Mutating a nanobody against NADH dehydrogenase subunit E

The target, NADH dehydrogenase subunit E from Rhodobacterales: MRRPLFPVLACALALSACAAPAPPPVLPAGVTEADLGVFRAAVVEAGCRVTNDTEAAVVEARTDLDPARLRGVVEYLGRTGELVDAGPGGFALRTGPCG

The starting nanobody, numbered sequentially along the chain like the target: EVQLVESGGGLVEAGGSLRLSCVASGLTSRILHRAWFRQVPGQEREFVSHILFGGFFTYYADSVKGRFTISRDNAKNAMYLQMNELKPDDTAVYYCAAKIGFTPGATKDSKFEFWGQGTQVTVSS

Here is the predicted structure of the unmutated complex.
């Protein structure tokens, strides 16, 4: 008799990777589509991930977003699933050239 | 400048639960990383849990995974640590920590700029 394999790909394995809702959420206050574009381009230039000081410095140098807008951008792109978990305190972009 | 204040520590029997709170004040809109660390006197500070301010990226030390849950309430500038199935080995002073910017390595205490005063958690057997 074969046991049923019930591999639950729990949200625990998808830590921070797929929490974004399916329909496009409303942009956070103070965040524009241009802000999203600048941030996406900065992450592409960093190598499609931000997981170390060098990659973080690329993003910080290429954006002019203040910390409140950066939080809004990260929250939005995490909600849409464009940013996924890439280790402790790190994330990766999964869209555009990084897809 | 950012100030962090922990609360919710106390004495609890093994198997019990506690919920720690960390309320931030000052220039809190600049914070991207928040974390919990803990320390037993005479030992190095140990990473417990991390949350990226967007709320979607959480991370846990292996020793607490499945028992502890980090969360946030942005309206209150608060971060929480729900601690379930507590063990005597969880006895420590718990600190909340915060940093500005994208610098990864959020499991190393040297990466964090702002720290609370700590709250004692004691788990009796």
């Amino acid at each position: 008799m074969r046991r049923p394999l019930f591999p639950v790909l729990a949200c625990a394995l998808a830590l921070s990777a797929c929490a974004a809702p399916a329909p496009p959420p409303v942009l956070p206050a103070g965040v524009t589509e241009a802000d999203l574009g600048v941030f996406r381009a900065a992450v592409v230039e960093a190598g499609c991930r931000v997981t170390n000081d060098t990659e973080a410095a690329v993003v910080e140098a290429r954006t002019d977003l203040d910390p409140a807008r950066l939080r809004g951008v990260v929250e939005y792109l995490g909600r849409t699933g464009e940013l996924v978990d890439a280790g402790p305190g790190g994330f990766a972009l999964r869209t555009g050239p990084c897809g | 400048e950012v100030q962090l204040v922990e609360s919710g520590g106390g004495l609890v029997e093994a198997g019990g639960s506690l919920r720690l709170s960390c309320v931030a004040s000052g220039l809190t809109s600049r914070i991207l990383h928040r974390a919990w660390f803990r320390q037993v006197p005479g030992q190095e500070r140990e990473f417990v849990s991390h949350i990226l301010f967007g709320g979607f990226f959480t991370y846990y030390a292996d020793s607490v995974k499945g028992r502890f849950t980090i969360s946030r309430d942005n309206a209150k500038n608060a971060m929480y640590l729900q601690m379930n199935e507590l063990k005597p080995d969880d006895t420590a002073v718990y600190y909340c920590a915060a940093k500005i910017g994208f610098t990864p390595g959020a499991t190393k205490d040297s990466k964090f700029e702002f720290w609370g005063q700590g709250t004692q958690v004691t788990v009796s057997s």

All structures and binding effects here are predictions from computer models of the interface, not measurements.

The first step, G105S + A106I in CDR3, comes out ahead in the prediction. Both original residues only graze the target near its Pro88. Ser105 now hydrogen-bonds to the target's Asp53, and Ile106 rests against the target loop at Pro88 and Gly89, although the binder's Lys111 loses its salt bridge to Asp53. Either mutation could account for the gain, and both enter the parent sequence, the best design so far.

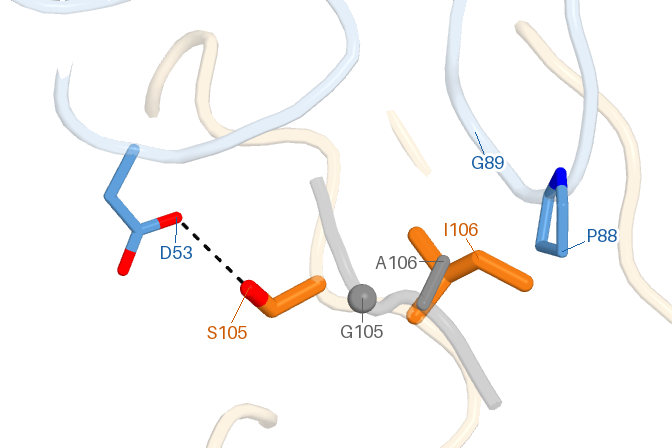
G105S + A106I beside the target's Asp53, Pro88 and Gly89, with old side chains gray, new ones orange and target residues blue. Throughout, dashed lines are the polar contacts of just the one model drawn; the discussion ignores those that don't recur across predictions.

K108L, also in CDR3, makes no appreciable difference to the prediction. Neither lysine nor leucine keeps in contact with the target, so the parent sequence stands.

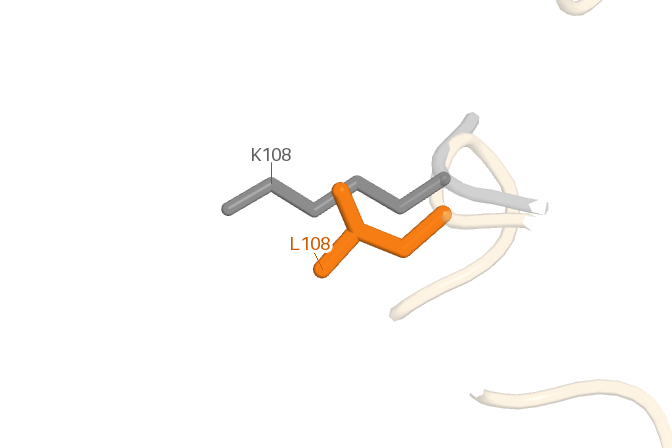
K108L, with no target residue near enough to draw.

F56D in CDR2 brings a predicted gain and is carried forward. Phe56 lies against Gly78 on a target helix, whereas the aspartate has no lasting contact. The binder's Ser29 also loses a backbone hydrogen bond to the target's Arg71, which now has the like-charged framework Arg72 nearby. These contacts do not explain the improvement.

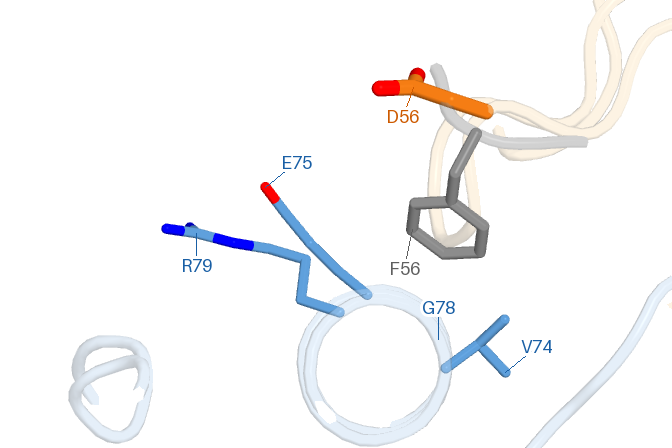
F56D near the target's Val74, Glu75, Gly78 and Arg79.

L52R in CDR2 ranks worse. Leu52 only brushes the target's Val74, Gly89 and Phe91. Arginine reaches Phe91 and hydrogen-bonds to the target's Gly90 backbone, but the binder's Phe57 loses its own contact with Phe91. A long, charged side chain probably disturbs this largely nonpolar spot more than the hydrogen bond repays, and leucine stays.

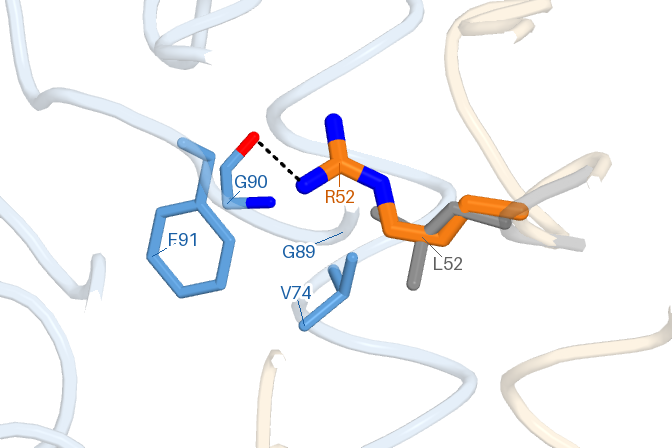
L52R with the target's Val74, Gly89, Gly90 and Phe91.

F57S + S110E gives a large predicted loss and is dropped. In the parent sequence, Phe57 of CDR2 covers the target strand residues Leu83, Val84, Asp85 and Phe91, while Ser110 of CDR3 stays clear of the target. The mutant cannot be placed reliably. Removing the ring is the likelier cause, though this step does not separate the mutations.

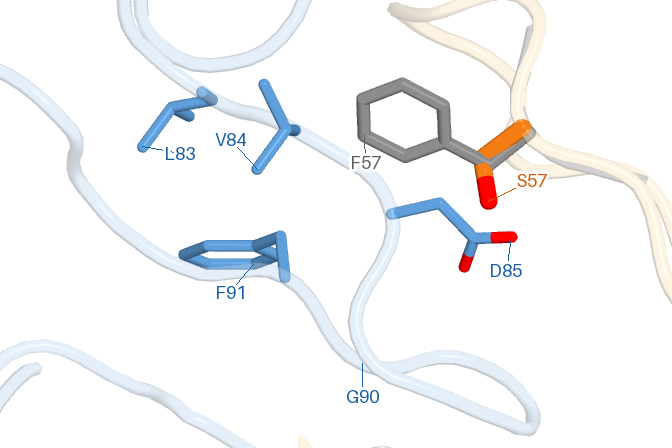
F57S and the target's Leu83, Val84, Asp85 and Phe91.

With S105T, the predicted effect is neutral. Threonine makes the same hydrogen bond to the target's Asp53, and its extra methyl group finds no new partner. Serine is retained.

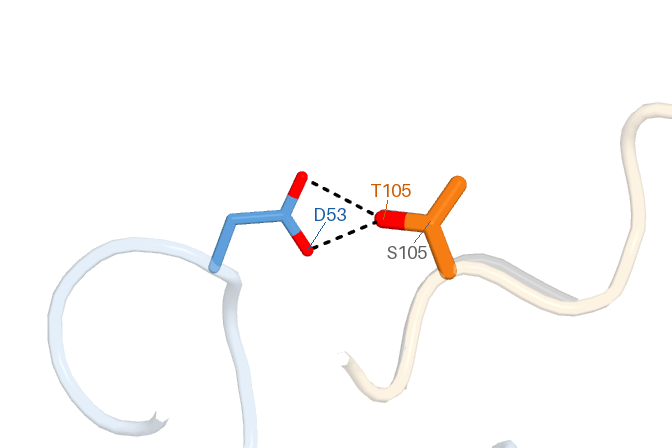
S105T next to the target's Asp53.

F57I + P104Q comes out far behind in the prediction. It replaces both the Phe57 ring on the target's strands and Pro104 of CDR3, which nestles against the target's Thr51, Asn52 and Gly89. No dependable binding arrangement emerges. Isoleucine lacks the ring's flat face and glutamine lacks proline's rigidity, so either could be responsible, and neither is kept.

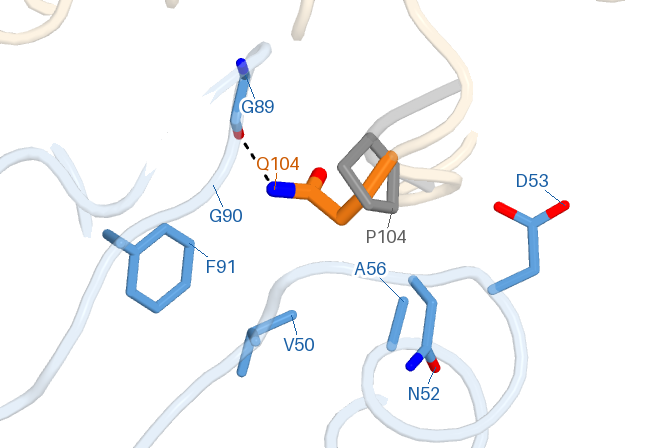
P104Q among the target's Val50, Asn52, Asp53 and Gly89.

G54T in CDR2 ranks far worse and is set aside. Gly54 just skims Val74 and Glu75 on the target helix, and threonine presses against both. Contacts shift elsewhere too: the binder's backbone hydrogen bond to the target's Arg71 is lost at Ile31 and regained at Ser29, and CDR3 picks up the target's Val50 and Ala56. A branched side chain may be too bulky this close to the helix.

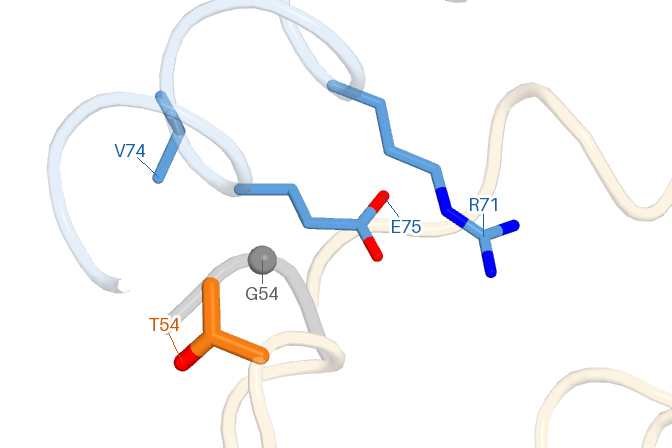
G54T facing the target's Arg71, Val74 and Glu75.

For F57R, the predicted effect is strongly negative, and the parent sequence is unchanged. The ring's contacts with the target's Leu83, Val84, Asp85 and Phe91 give way to a complex too uncertain to interpret. Here the mutation acts alone, and the nearby acidic Asp85 does not rescue it. Together with the paired serine and isoleucine mutations, this suggests that the patch favors an aromatic face.

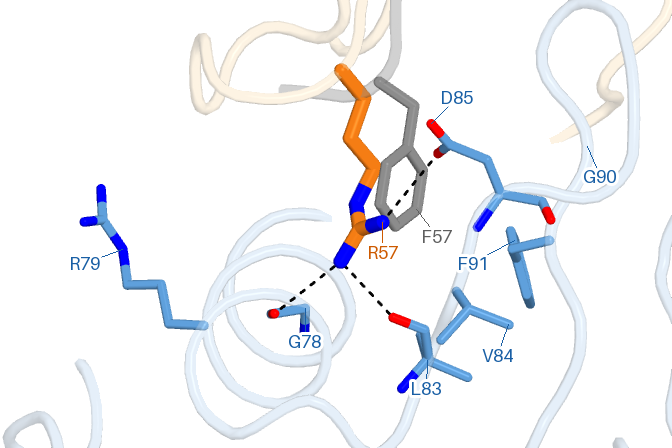
F57R by the target's Leu83, Val84, Asp85 and Phe91.

G54A ranks level with the parent sequence. Alanine meets the target's Val74 and the binder's Thr103 gains contact with the target's Ala56, while the binder's Phe102 loses its backbone hydrogen bond to the target's Glu60. A methyl group apparently fits, but with no net benefit, so glycine remains.

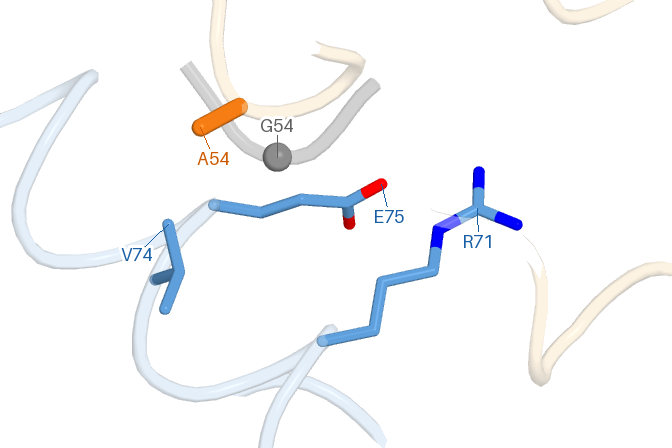
G54A opposite the target's Arg71, Val74 and Glu75.

L32D + P104H produces a large predicted loss. Leu32 of CDR1 leans on the target's Arg71; aspartate, despite its complementary charge, loses that contact, and the surrounding CDR1 contacts rearrange. His104 keeps proline's partners, adds the target's Val50, and forms hydrogen bonds with its Thr51, Gly89 and Asp53. Losing the leucine or the proline's stiffness may outweigh these additions, and the pair is discarded.

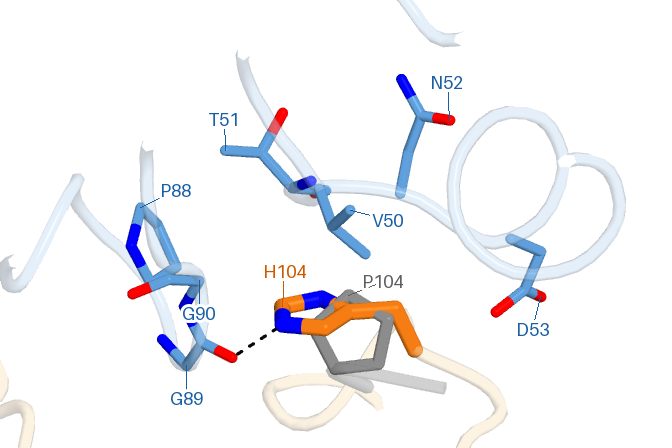
P104H with the target's Val50, Thr51, Asn52, Asp53 and Gly89.

S29E + Y59M also falls far behind in the prediction and is not kept. Ser29 of CDR1 lightly touches the target's Pro67, Ala68 and Arg71, and Tyr59 of CDR2 sits against its Pro88. The model finds no trustworthy placement for the mutant. Rings often stack well on proline, which makes the lost tyrosine a suspect, but the glutamate could also be at fault.

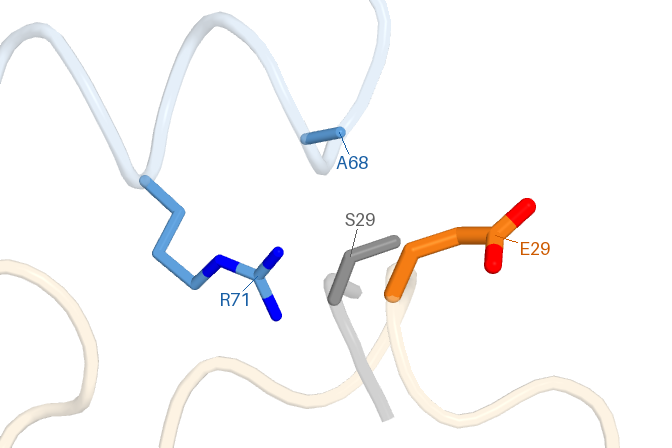
S29E near the target's Ala68 and Arg71.

R30Y in CDR1 leaves the prediction essentially unchanged. Arg30 contacts Pro67 on the target helix, and tyrosine extends that contact to Ala68. The added coverage seems to be worth little, and the parent sequence keeps arginine.

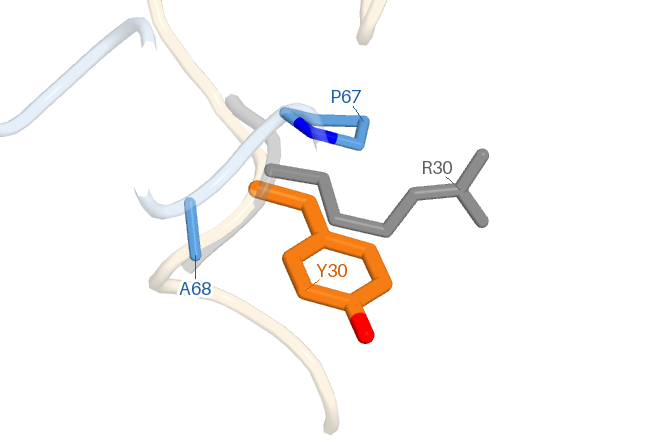
R30Y beside the target's Pro67 and Ala68.

G54S is a predicted loss, though a smaller one than G54T, and is dropped. Like threonine, serine presses on the target's Val74 and Glu75, where glycine makes only glancing contact. Since alanine is tolerated, the likely reading is that there is room for a methyl group, while a hydroxyl fits poorly and branching adds to the crowding.

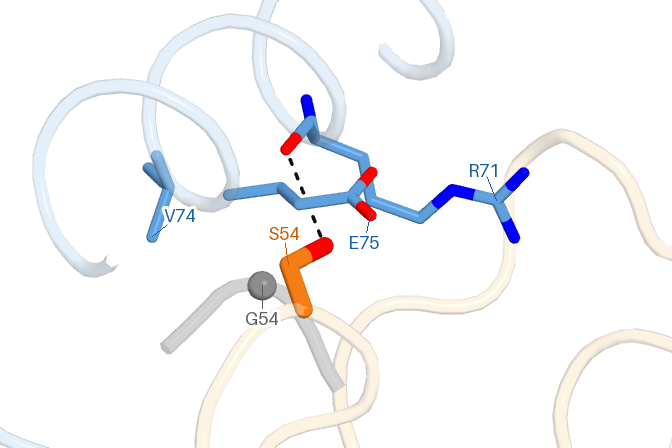
G54S against the target's Arg71, Val74 and Glu75.

L32V + P104D ranks far worse and goes no further. The binder's Leu32 normally meets the target's Arg71, and Pro104 its Thr51, Asn52 and Gly89, but the mutant has no reliable modelled position. Valine may be too short, or the new aspartate may be repelled by the target's Asp53. The two effects cannot be told apart.

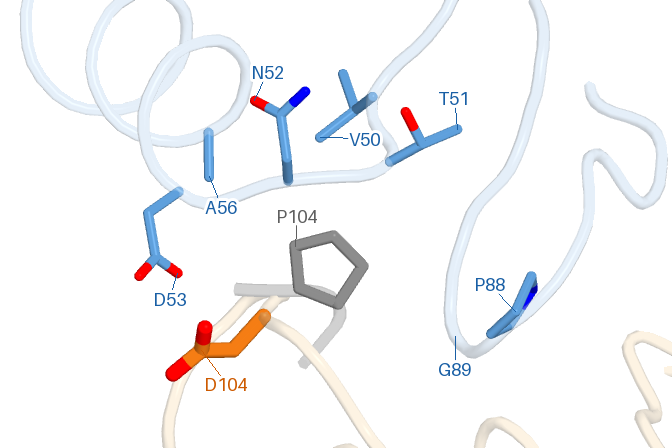
P104D near the target's Thr51, Asn52, Asp53 and Gly89.

For F102L in CDR3, the predicted effect is positive, and the mutation joins the parent sequence. Phe102 occupies a largely hydrophobic target pocket formed by Phe39, Val50, Ala56, Val59, Glu60, Leu70, Val74 and Phe91. Leucine reaches less of this lining but keeps Val59, Glu60, Leu70 and Phe91, along with the backbone hydrogen bond to Glu60. The smaller, more flexible side chain may settle in with less strain.

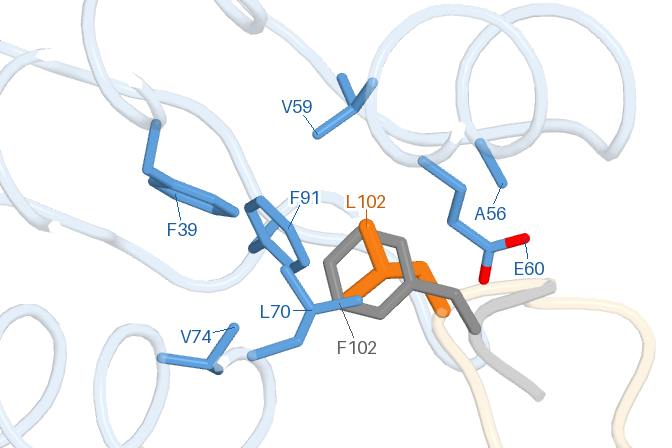
F102L amid the target's Phe39, Val59, Glu60, Leu70, Val74 and Phe91.

G55L + T103S comes out ahead in the prediction, and both mutations are adopted. Gly55 of CDR2 has no regular partner, whereas leucine lies across the target's Val74, Leu83 and Phe91, a good nonpolar match. In CDR3, Thr103 merely rests against the target's Asp53, while serine hydrogen-bonds to it. Both changes are plausible contributors, and their shares are unknown.

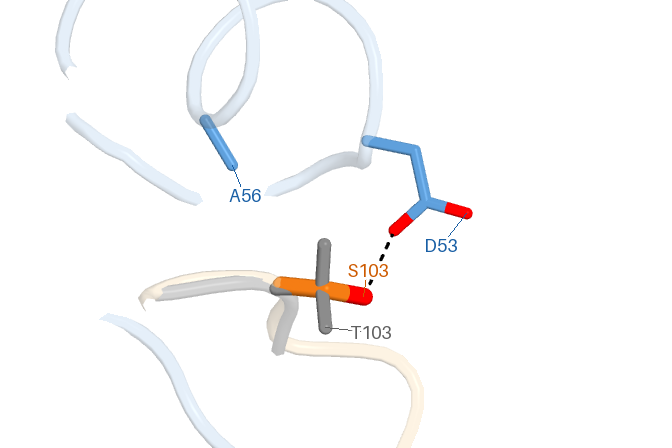
T103S with the target's Asp53 and Ala56.

R30T has no clear predicted effect and is not taken up. Threonine contacts the target's Pro67 and Ala68, just as arginine does in the current parent sequence. With tyrosine also neutral, this position seems fairly indifferent to size and charge.

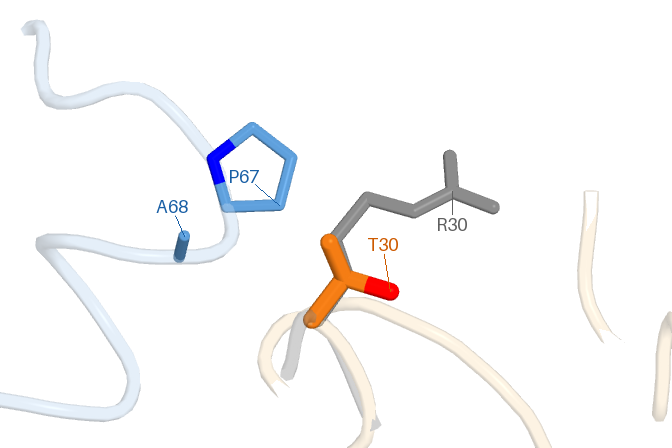
R30T alongside the target's Pro67 and Ala68.

L52R, tried on the updated parent sequence, comes out behind in the prediction. Leu52 grazes the target's Gly89, Gly90 and Phe91, and arginine hydrogen-bonds to the Gly89 backbone. Meanwhile the binder's Leu55 trades the target's Leu83 for Gly78. In both backgrounds, arginine gains a hydrogen bond while a neighbor loses a hydrophobic contact, which probably explains the cost. Leucine is kept.

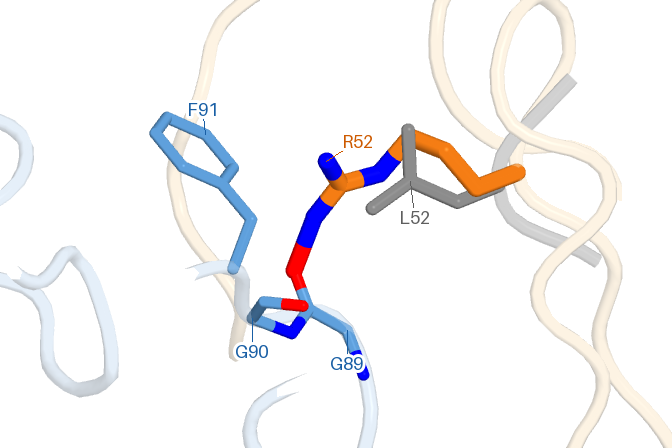
L52R next to the target's Gly89, Gly90 and Phe91.

The best design overall carries G55L + F56D + F102L + T103S + G105S + A106I. It ranks far better than the start in the prediction, and its interface is modelled with confidence.

Its sequence: EVQLVESGGGLVEAGGSLRLSCVASGLTSRILHRAWFRQVPGQEREFVSHILFGLDFTYYADSVKGRFTISRDNAKNAMYLQMNELKPDDTAVYYCAAKIGLSPSITKDSKFEFWGQGTQVTVSS

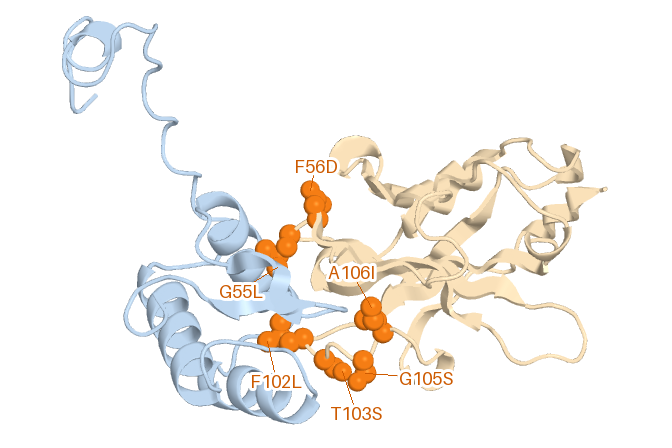
The final complex, with the target pale blue, the binder pale orange and side chains that differ from the start as orange spheres.

For this target, the predictions favor a binder that covers the hydrophobic surface around the target's Phe91 from several sides. Binder position 102 supplies a nonpolar side chain for the pocket by the target's Val59 and Leu70, with leucine preferred to phenylalanine. Position 57 favors its aromatic ring over the target's strands, and Leu55 covers the target's Val74 and Leu83. Small hydroxyl side chains at binder positions 103 and 105 suit the target's Asp53, and Ile106 suits its Pro88 and Gly89, although the mutations at 55, 103, 105 and 106 were adopted only in pairs.

The binder's Leu32, Tyr59 and Pro104, against the target's Arg71, Pro88 and Thr51 respectively, are best left in place, with the caveat that each was changed only alongside another residue. Binder position 56 fares better as aspartate than phenylalanine, while 30 and 108 tolerate the changes tried. The predictions disfavor arginine at 52 or 57, and serine or threonine at 54, where glycine or alanine fits. Extra contacts alone are a poor guide, since several mutations that add them rank worse.